Mutating a nanobody against an Hpt domain protein

The target, an Hpt domain protein from Aeoliella: MSPQSVPATLRRSELGKLVDLFVSELPLRLSVIEQLVSANDRESLCRAAHQLKSSAGSYGFGDLCLYAGRVEALCRSSQTSQELLLEAVDELLDQAHRVAA

The starting nanobody binder, numbered sequentially like the target: QVQLVESGGGSVQAGGSLRLSCAASGYTSSILAMGWFRQAPGKEREGVAALRVAVGKTYYADSVKGRFTVSLDNAKNTVYLQMNSLKPEDTALYYCAAVDPYIPNPLDPNEYAYWGQGTQVTVSA

The two are predicted to dock like this:
């Protein structure tokens, strides 16, 4: 059986360890995101949001992936107001709260 | 390295109002959450109202929703708690708290690192 033919969910013990690591590191990633939006550092925020989107998607946190992707997309648009960006980050933080369960 | 000083506590009759203030000093630029907590005699310390500094989202215990309002004056590094329609059940020692990193639940006192000394609120029937 090749690794590519096995869904990630079927390799529970190794995937569980990677998911646990992701969840344990998530508060640090979210602290960085809060600091970057507060500083209005959109280039760094876009990179941080992209990295979170990719990790969340890889580990099956679909809602977290979706909300991180929205922050990433808004950071890339020069037309995004700071108010809209703060709102998107707030929604991302709410999704992260639900992951702790 | 962060100092929190509460003021505004006192005695009031039921139905009255009080406004608590918490002035933050020291290295405050990294603070991501601030909040108000209370401990009544014989009870555990509990979250009352809190906010995320960067995004401005506020959180309230169910028992105070609609009566209490938390706010932040960034220019003065001061968080406020406006307490209206006070009840005897609100009698407690009220603490201001703050924390550097992201925390999942801004109303959870166990998540906070910096604490004030507390200010007493007493509500008479």
């Amino acid at each position: 059986m090749s690794p590519q033919s096995v869904p990630a969910t079927l390799r529970r013990s190794e995937l569980g360890k990677l998911v646990d690591l992701f969840v344990s590191e998530l508060p640090l990633r979210l602290s960085v995101i809060e600091q970057l939006v507060s500083a209005n550092d959109r280039e760094s925020l876009c990179r941080a949001a992209h990295q979170l989107k990719s990790s969340a998607g890889s580990y099956g946190f679909g809602d977290l992936c979706l909300y991180a992707g929205r922050v990433e997309a808004l950071c890339r648009s020069s037309q995004t107001s700071q108010e809209l960006l703060l709102e998107a980050v707030d929604e991302l933080l709410d999704q992260a709260h639900r992951v702790a369960a | 390295q962060v100092q929190l000083v509460e003021s505004g506590g006192g005695s009031v009759q039921a139905g009255g109002s009080l406004r608590l203030s918490c002035a933050a000093s020291g290295y405050t630029s990294s603070i991501l959450a601030m909040g108000w907590f209370r401990q009544a005699p014989g009870k555990e310390r509990e979250g009352v109202a809190a906010l995320r500094v960067a995004v401005g989202k506020t959180y309230y215990a169910d028992s105070v929703k609609g009566r209490f309002t938390v706010s932040l004056d960034n220019a003065k590094n001061t968080v406020y708690l406006q307490m209206n329609s006070l009840k005897p059940e609100d009698t407690a020692l009220y603490y201001c708290a703050a924390v550097d990193p992201y925390i999942p639940n801004p109303l959870d006192p166990n998540e906070y690192a910096y604490w004030g000394q507390g200010t007493q609120v007493t509500v008479s029937a």

All structures here are models, so every effect on binding is a prediction rather than a measurement.

What does P101I do in the binder's CDR3 loop, where the proline only grazes target S31? The mutation brings a large predicted gain and is carried into the working design. Isoleucine rests against target P27 and L28. Its branched hydrocarbon probably suits this nonpolar patch, and replacing proline may also free the loop's backbone.

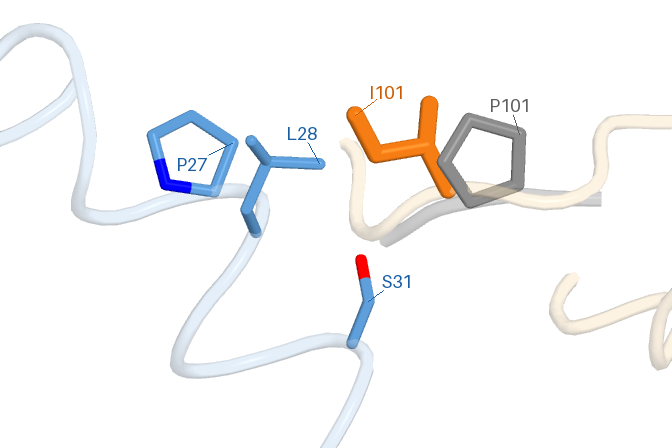
P101I near target P27, L28 and S31, with the old side chain gray, the new one orange and target residues blue. Here and below, any dashes link polar atoms that lie close in one sampled model; the text counts only contacts that most of the models share.

How does V55F+P104N fare, given that V55 in CDR2 lies against target V89, D90 and L93, while P104 in CDR3 touches target A100 and makes a backbone hydrogen bond to H97? It scores far below the working design. Phenylalanine reaches target E34 and L86 as well, but asparagine merely touches H97. Binder K57 gains a salt bridge to target D90, while binder A54 and I101 lose contacts. The ring may crowd the site, though either mutation could be responsible.

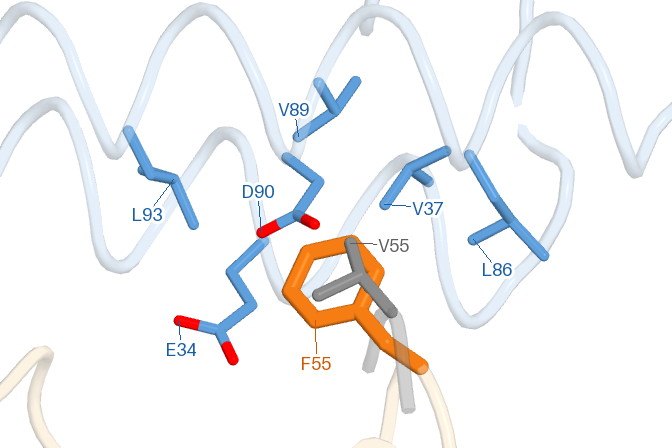
V55F among target E34, V37, L86, V89, D90 and L93.

In CDR1, binder L32 sits against target S31 and E34. What follows from L32M? The mutant is far inferior by the score, although methionine keeps both contacts and adds target Q35. The contacts do not explain this; perhaps compact leucine fits better than a longer, more flexible chain.

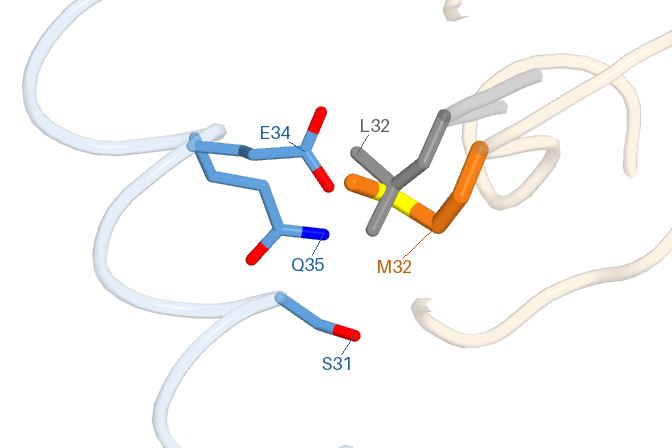
L32M beside target S31, E34 and Q35.

Binder Y102 in CDR3 nestles against target P27, L30 and L93, hydrogen-bonds through its backbone to S31, and also bonds to the backbone of L93 and H97. What is the effect of Y102L? It is a large predicted loss, and the binder has no reliable modeled placement. Leucine is hydrophobic too, but it lacks the broad ring and the hydroxyl that probably anchor the loop.

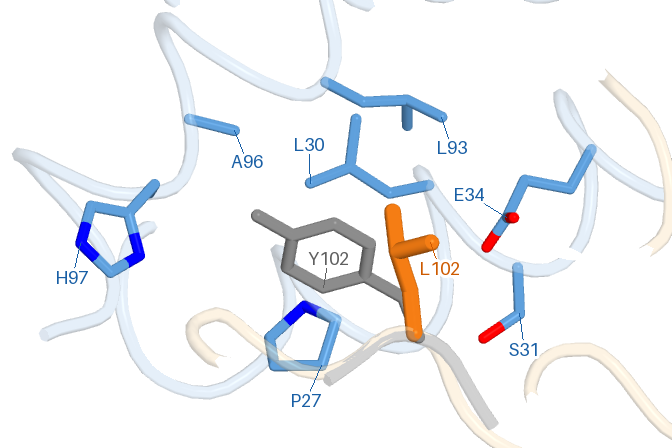
Y102L overlaid on the earlier design's pose, with target P27, L30, S31, E34, L93, A96 and H97.

Where does S30Q+A54P land, when S30 in CDR1 just brushes target Q35 and A54 in CDR2 leans on target E34? It scores far below the working design, with no dependable binding position. Proline could distort CDR2, or the longer glutamine could be in the way, but the two cannot be separated here.

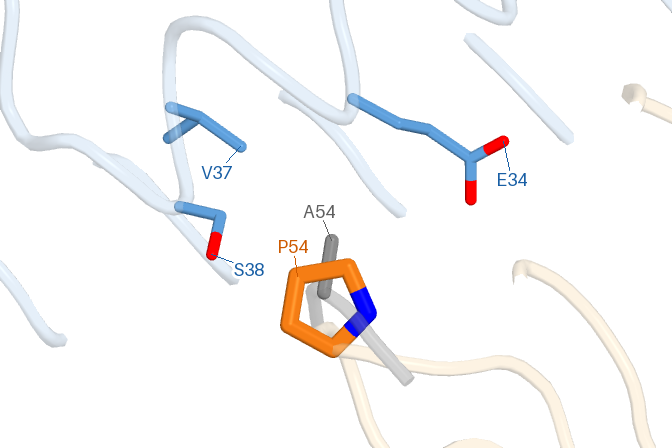
A54P near target E34, V37 and S38.

What about M34L+V55T, which changes a CDR1 methionine with no steady target contact and the valine lying on target V89, D90 and L93? This mutant is superior by the score, and both mutations join the working design. Binder L34 also makes no steady contact, while threonine stays against target V89 and D90 and hydrogen-bonds to D90. Binder R52 now touches target L93 and forms a salt bridge with D94, and binder Y59 hydrogen-bonds to D94, although I101 leaves target P27. Threonine plausibly helps by offering an aspartate a hydroxyl at about valine's size, but the credit belongs to the pair.

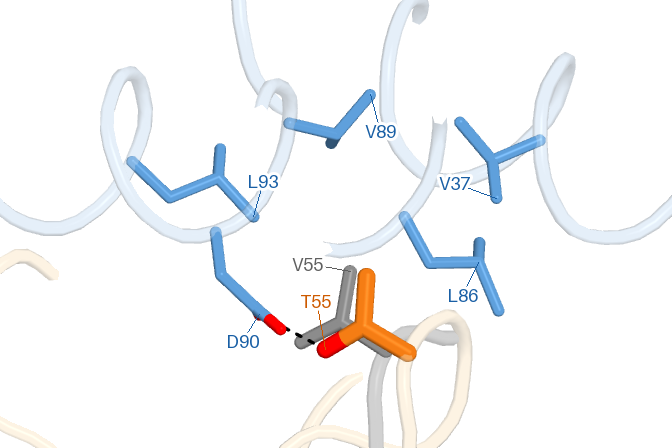
V55T among target V37, L86, V89, D90 and L93.

Binder D100 in CDR3 has no steady contact with the target. How does D100K compare? It gives a predicted gain and is kept. Lysine finds no steady partner either, and binder P104 loses its backbone hydrogen bond to target H97, so direct contacts do not account for the result. Reversing the charge may suit a target face bearing E34, D90 and D94, or it may alter the loop's shape.

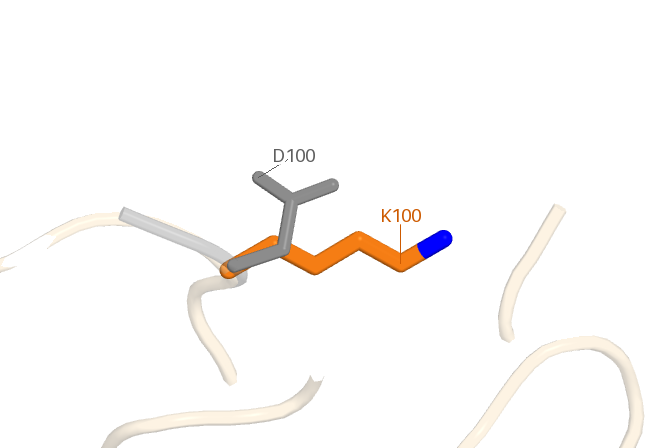
D100K, with no target residue close enough to be drawn.

What happens with Y59E, at the CDR2 tyrosine that rests on target D94 and hydrogen-bonds to it? The predicted loss is large. Glutamate makes no steady contact, the salt bridge from binder R52 to D94 disappears, and binder A54 leaves target V37. A salt bridge from binder K57 to target D90 and the restored P104 bond to H97 do not compensate. An acid placed beside D94 probably repels it.

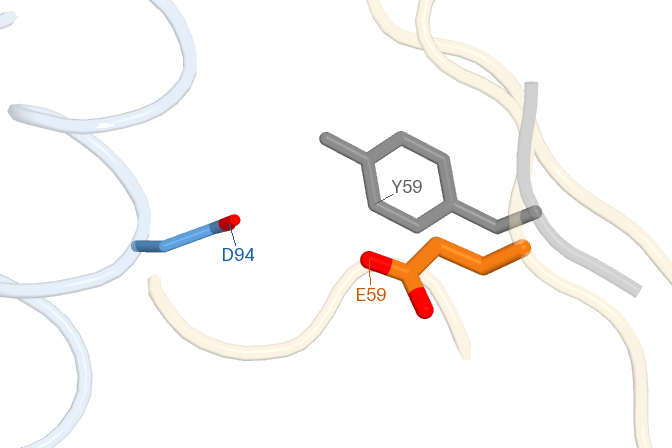
Y59E beside target D94.

By now binder I101 only skims target S31. What does I101Y do? It scores about level with the working design, which keeps isoleucine. Tyrosine makes the same glancing contact, suggesting that this position has room for a ring but little use for one. The earlier gain may owe partly to removing proline.

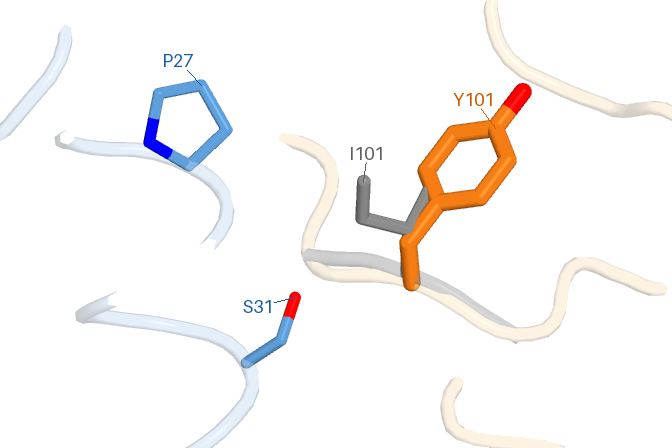
I101Y near target P27 and S31.

Y102F removes the hydroxyl from the binder tyrosine that contacts target P27, L30, S31 and L93 and hydrogen-bonds to the L93 backbone. How does it score? It falls below the working design, though by less than leucine did. Phenylalanine keeps the packing and the backbone bond to S31 and adds target A96, while binder P104 reaches target A100. However, the bond to L93 is gone, as are the links from binder R52 and Y59 to target D94 and from A54 to V37. The ring seems to supply the fit, with the hydroxyl helping to hold the binder in register.

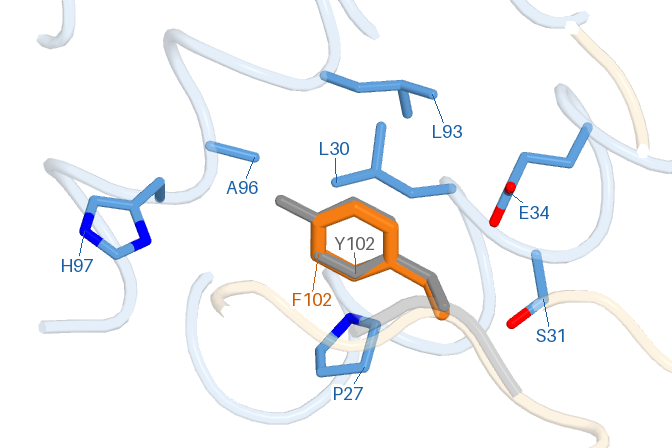
Y102F among target P27, L30, S31, E34, L93, A96 and H97.

Binder T55 touches target L86, V89 and D90 and hydrogen-bonds to D90. What comes of T55Y? The mutant is far inferior by the score, and its placement on the target is uncertain. Tyrosine retains a hydroxyl but carries it on a long, rigid ring. As with the earlier phenylalanine mutant, the likely trouble is too much bulk.

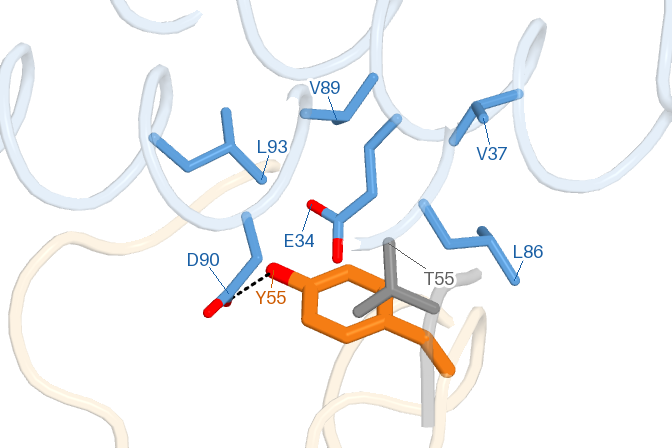
T55Y with target E34, V37, L86, V89, D90 and L93.

What does L32F make of the binder leucine's contacts with target S31 and E34? The result is a large predicted loss. Phenylalanine only brushes S31, E34 and L93. Binder R52 abandons target L93 and D94 for salt bridges with E34 and D90, and A54 loses target V37. The ring appears to shift the interface, and together with the methionine result this suggests that leucine's shape matters here.

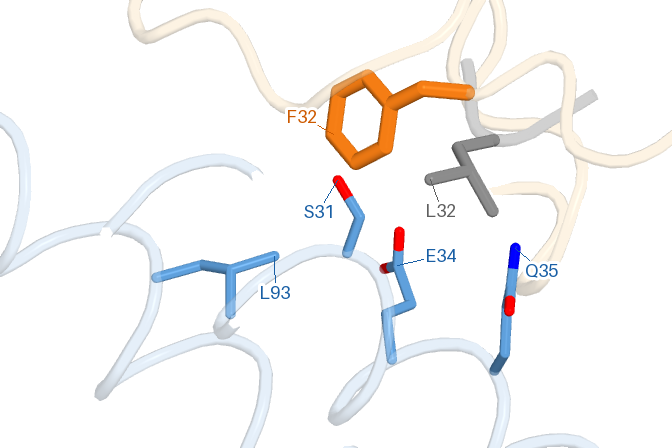
L32F near target S31, E34, Q35 and L93.

In CDR2, binder R52 lies along target L93 and forms a salt bridge with D94. How does R52Q fare? It scores far below the working design, and no convincing complex emerges. Glutamine can hydrogen-bond, but it is shorter and neutral, so it probably replaces neither arginine's reach across L93 nor its charge at D94.

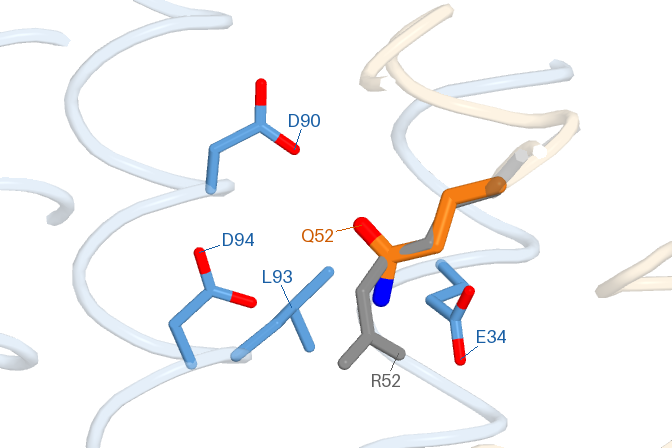
R52Q overlaid on the earlier design's pose, with target E34, D90, L93 and D94.

What is the outcome of K57H+I101G, where the CDR2 lysine rests on target D90 and the isoleucine grazes target S31? The pair brings a large predicted loss. Histidine keeps the D90 contact and adds a hydrogen bond, and glycine still grazes S31, while binder A54 loses target V37. These small changes explain little. Mostly neutral histidine may give up useful charge, or glycine may leave CDR3 too flexible.

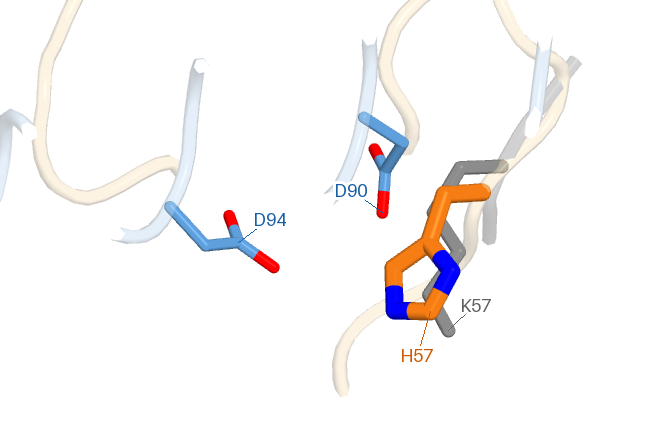
K57H beside target D90 and D94.

R52Y+Y102L replaces both the binder arginine at target L93 and D94 and the tyrosine set against target P27, L30, S31 and L93. Where does it stand? It is far inferior by the score, with no trustworthy binding position. Tyrosine at 52 cannot form the salt bridge, but Y102L alone already gave a large predicted loss, so the cost of R52Y is unknown.

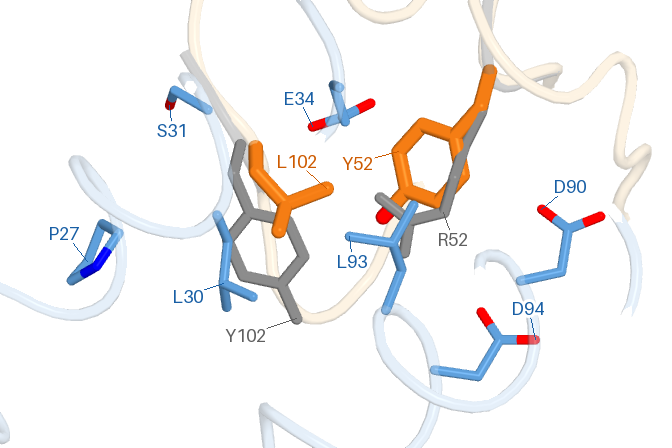
R52Y+Y102L overlaid on the earlier design's pose, with target P27, L30, S31, E34, D90, L93 and D94.

How about T55I+Y102V, which swaps the binder's hydrogen-bond partners for target D90 and the L93 backbone for branched hydrocarbons? This mutant scores far below the working design and has no well-defined placement. Both hydroxyls are gone, along with the ring at 102. The other results at 102 make valine a likely contributor, but neither mutation is isolated.

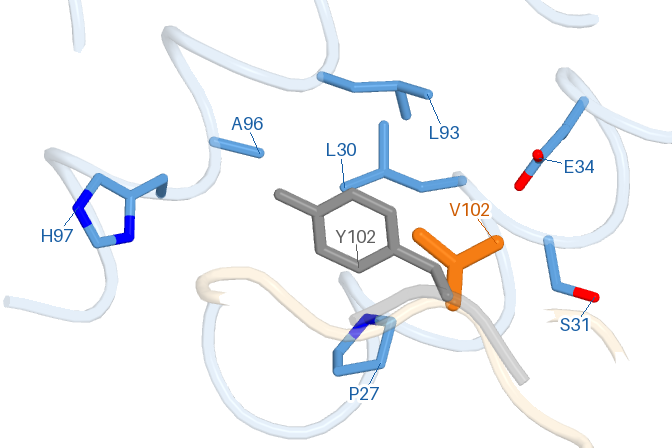
Y102V among target P27, L30, S31, E34, L93, A96 and H97.

Binder A54 sits against target E34 and V37. What does A54I do there? It causes a large predicted loss and leaves the binding position unresolved. Alanine's methyl group probably fills the available space, so a larger side chain would push CDR2 away from the helix.

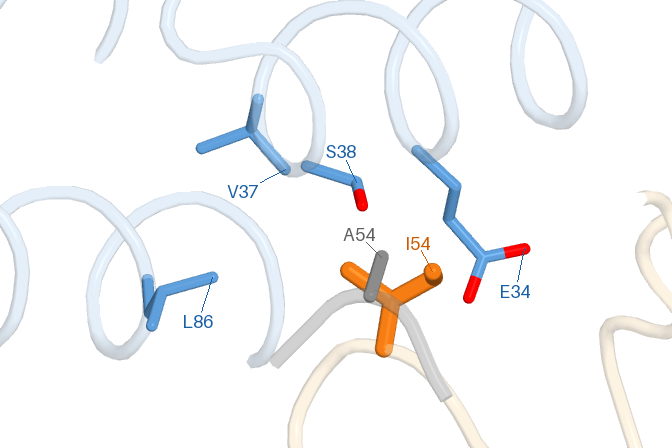
A54I near target E34, V37, S38 and L86.

The best design overall carries M34L+V55T+D100K+P101I, scores far above the start and has a confidently modeled interface.

Its sequence is: QVQLVESGGGSVQAGGSLRLSCAASGYTSSILALGWFRQAPGKEREGVAALRVATGKTYYADSVKGRFTVSLDNAKNTVYLQMNSLKPEDTALYYCAAVKIYIPNPLDPNEYAYWGQGTQVTVSA

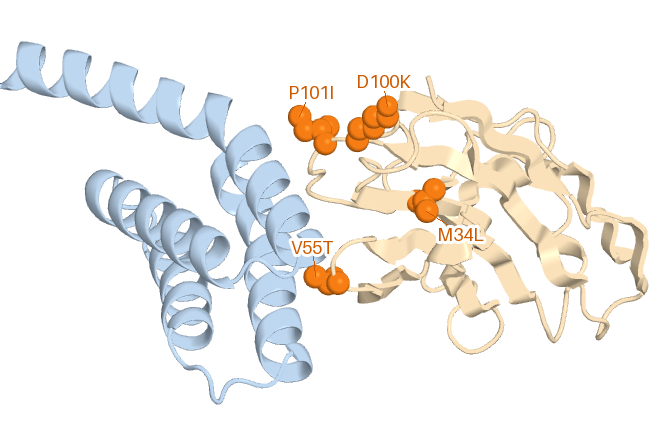
The whole final complex, with the target pale blue, the binder pale orange and the side chains that differ from the start as orange spheres.

For this target, the predictions favor a binder with tyrosine at 102, its ring against target P27, L30, S31 and L93 and its hydroxyl available to the L93 backbone. They favor positive or hydrogen-bonding partners for the target's acids: R52 and Y59 at D94, and T55 and K57 at D90, although the last two rest partly on paired mutations. Close fits complete the interface, with binder L32 against target S31 and E34, A54 against E34 and V37, and P104 against H97. At the margins, lysine is preferred to aspartate at binder 100, and 101 accepts isoleucine or tyrosine.

The predictions argue against added bulk at binder 54 and 55, methionine or phenylalanine at 32, an acid at 59, and loss of the charge at 52 or the ring or hydroxyl at 102. Extra contacts alone are a poor guide, since several mutants gain them and still score below the working design.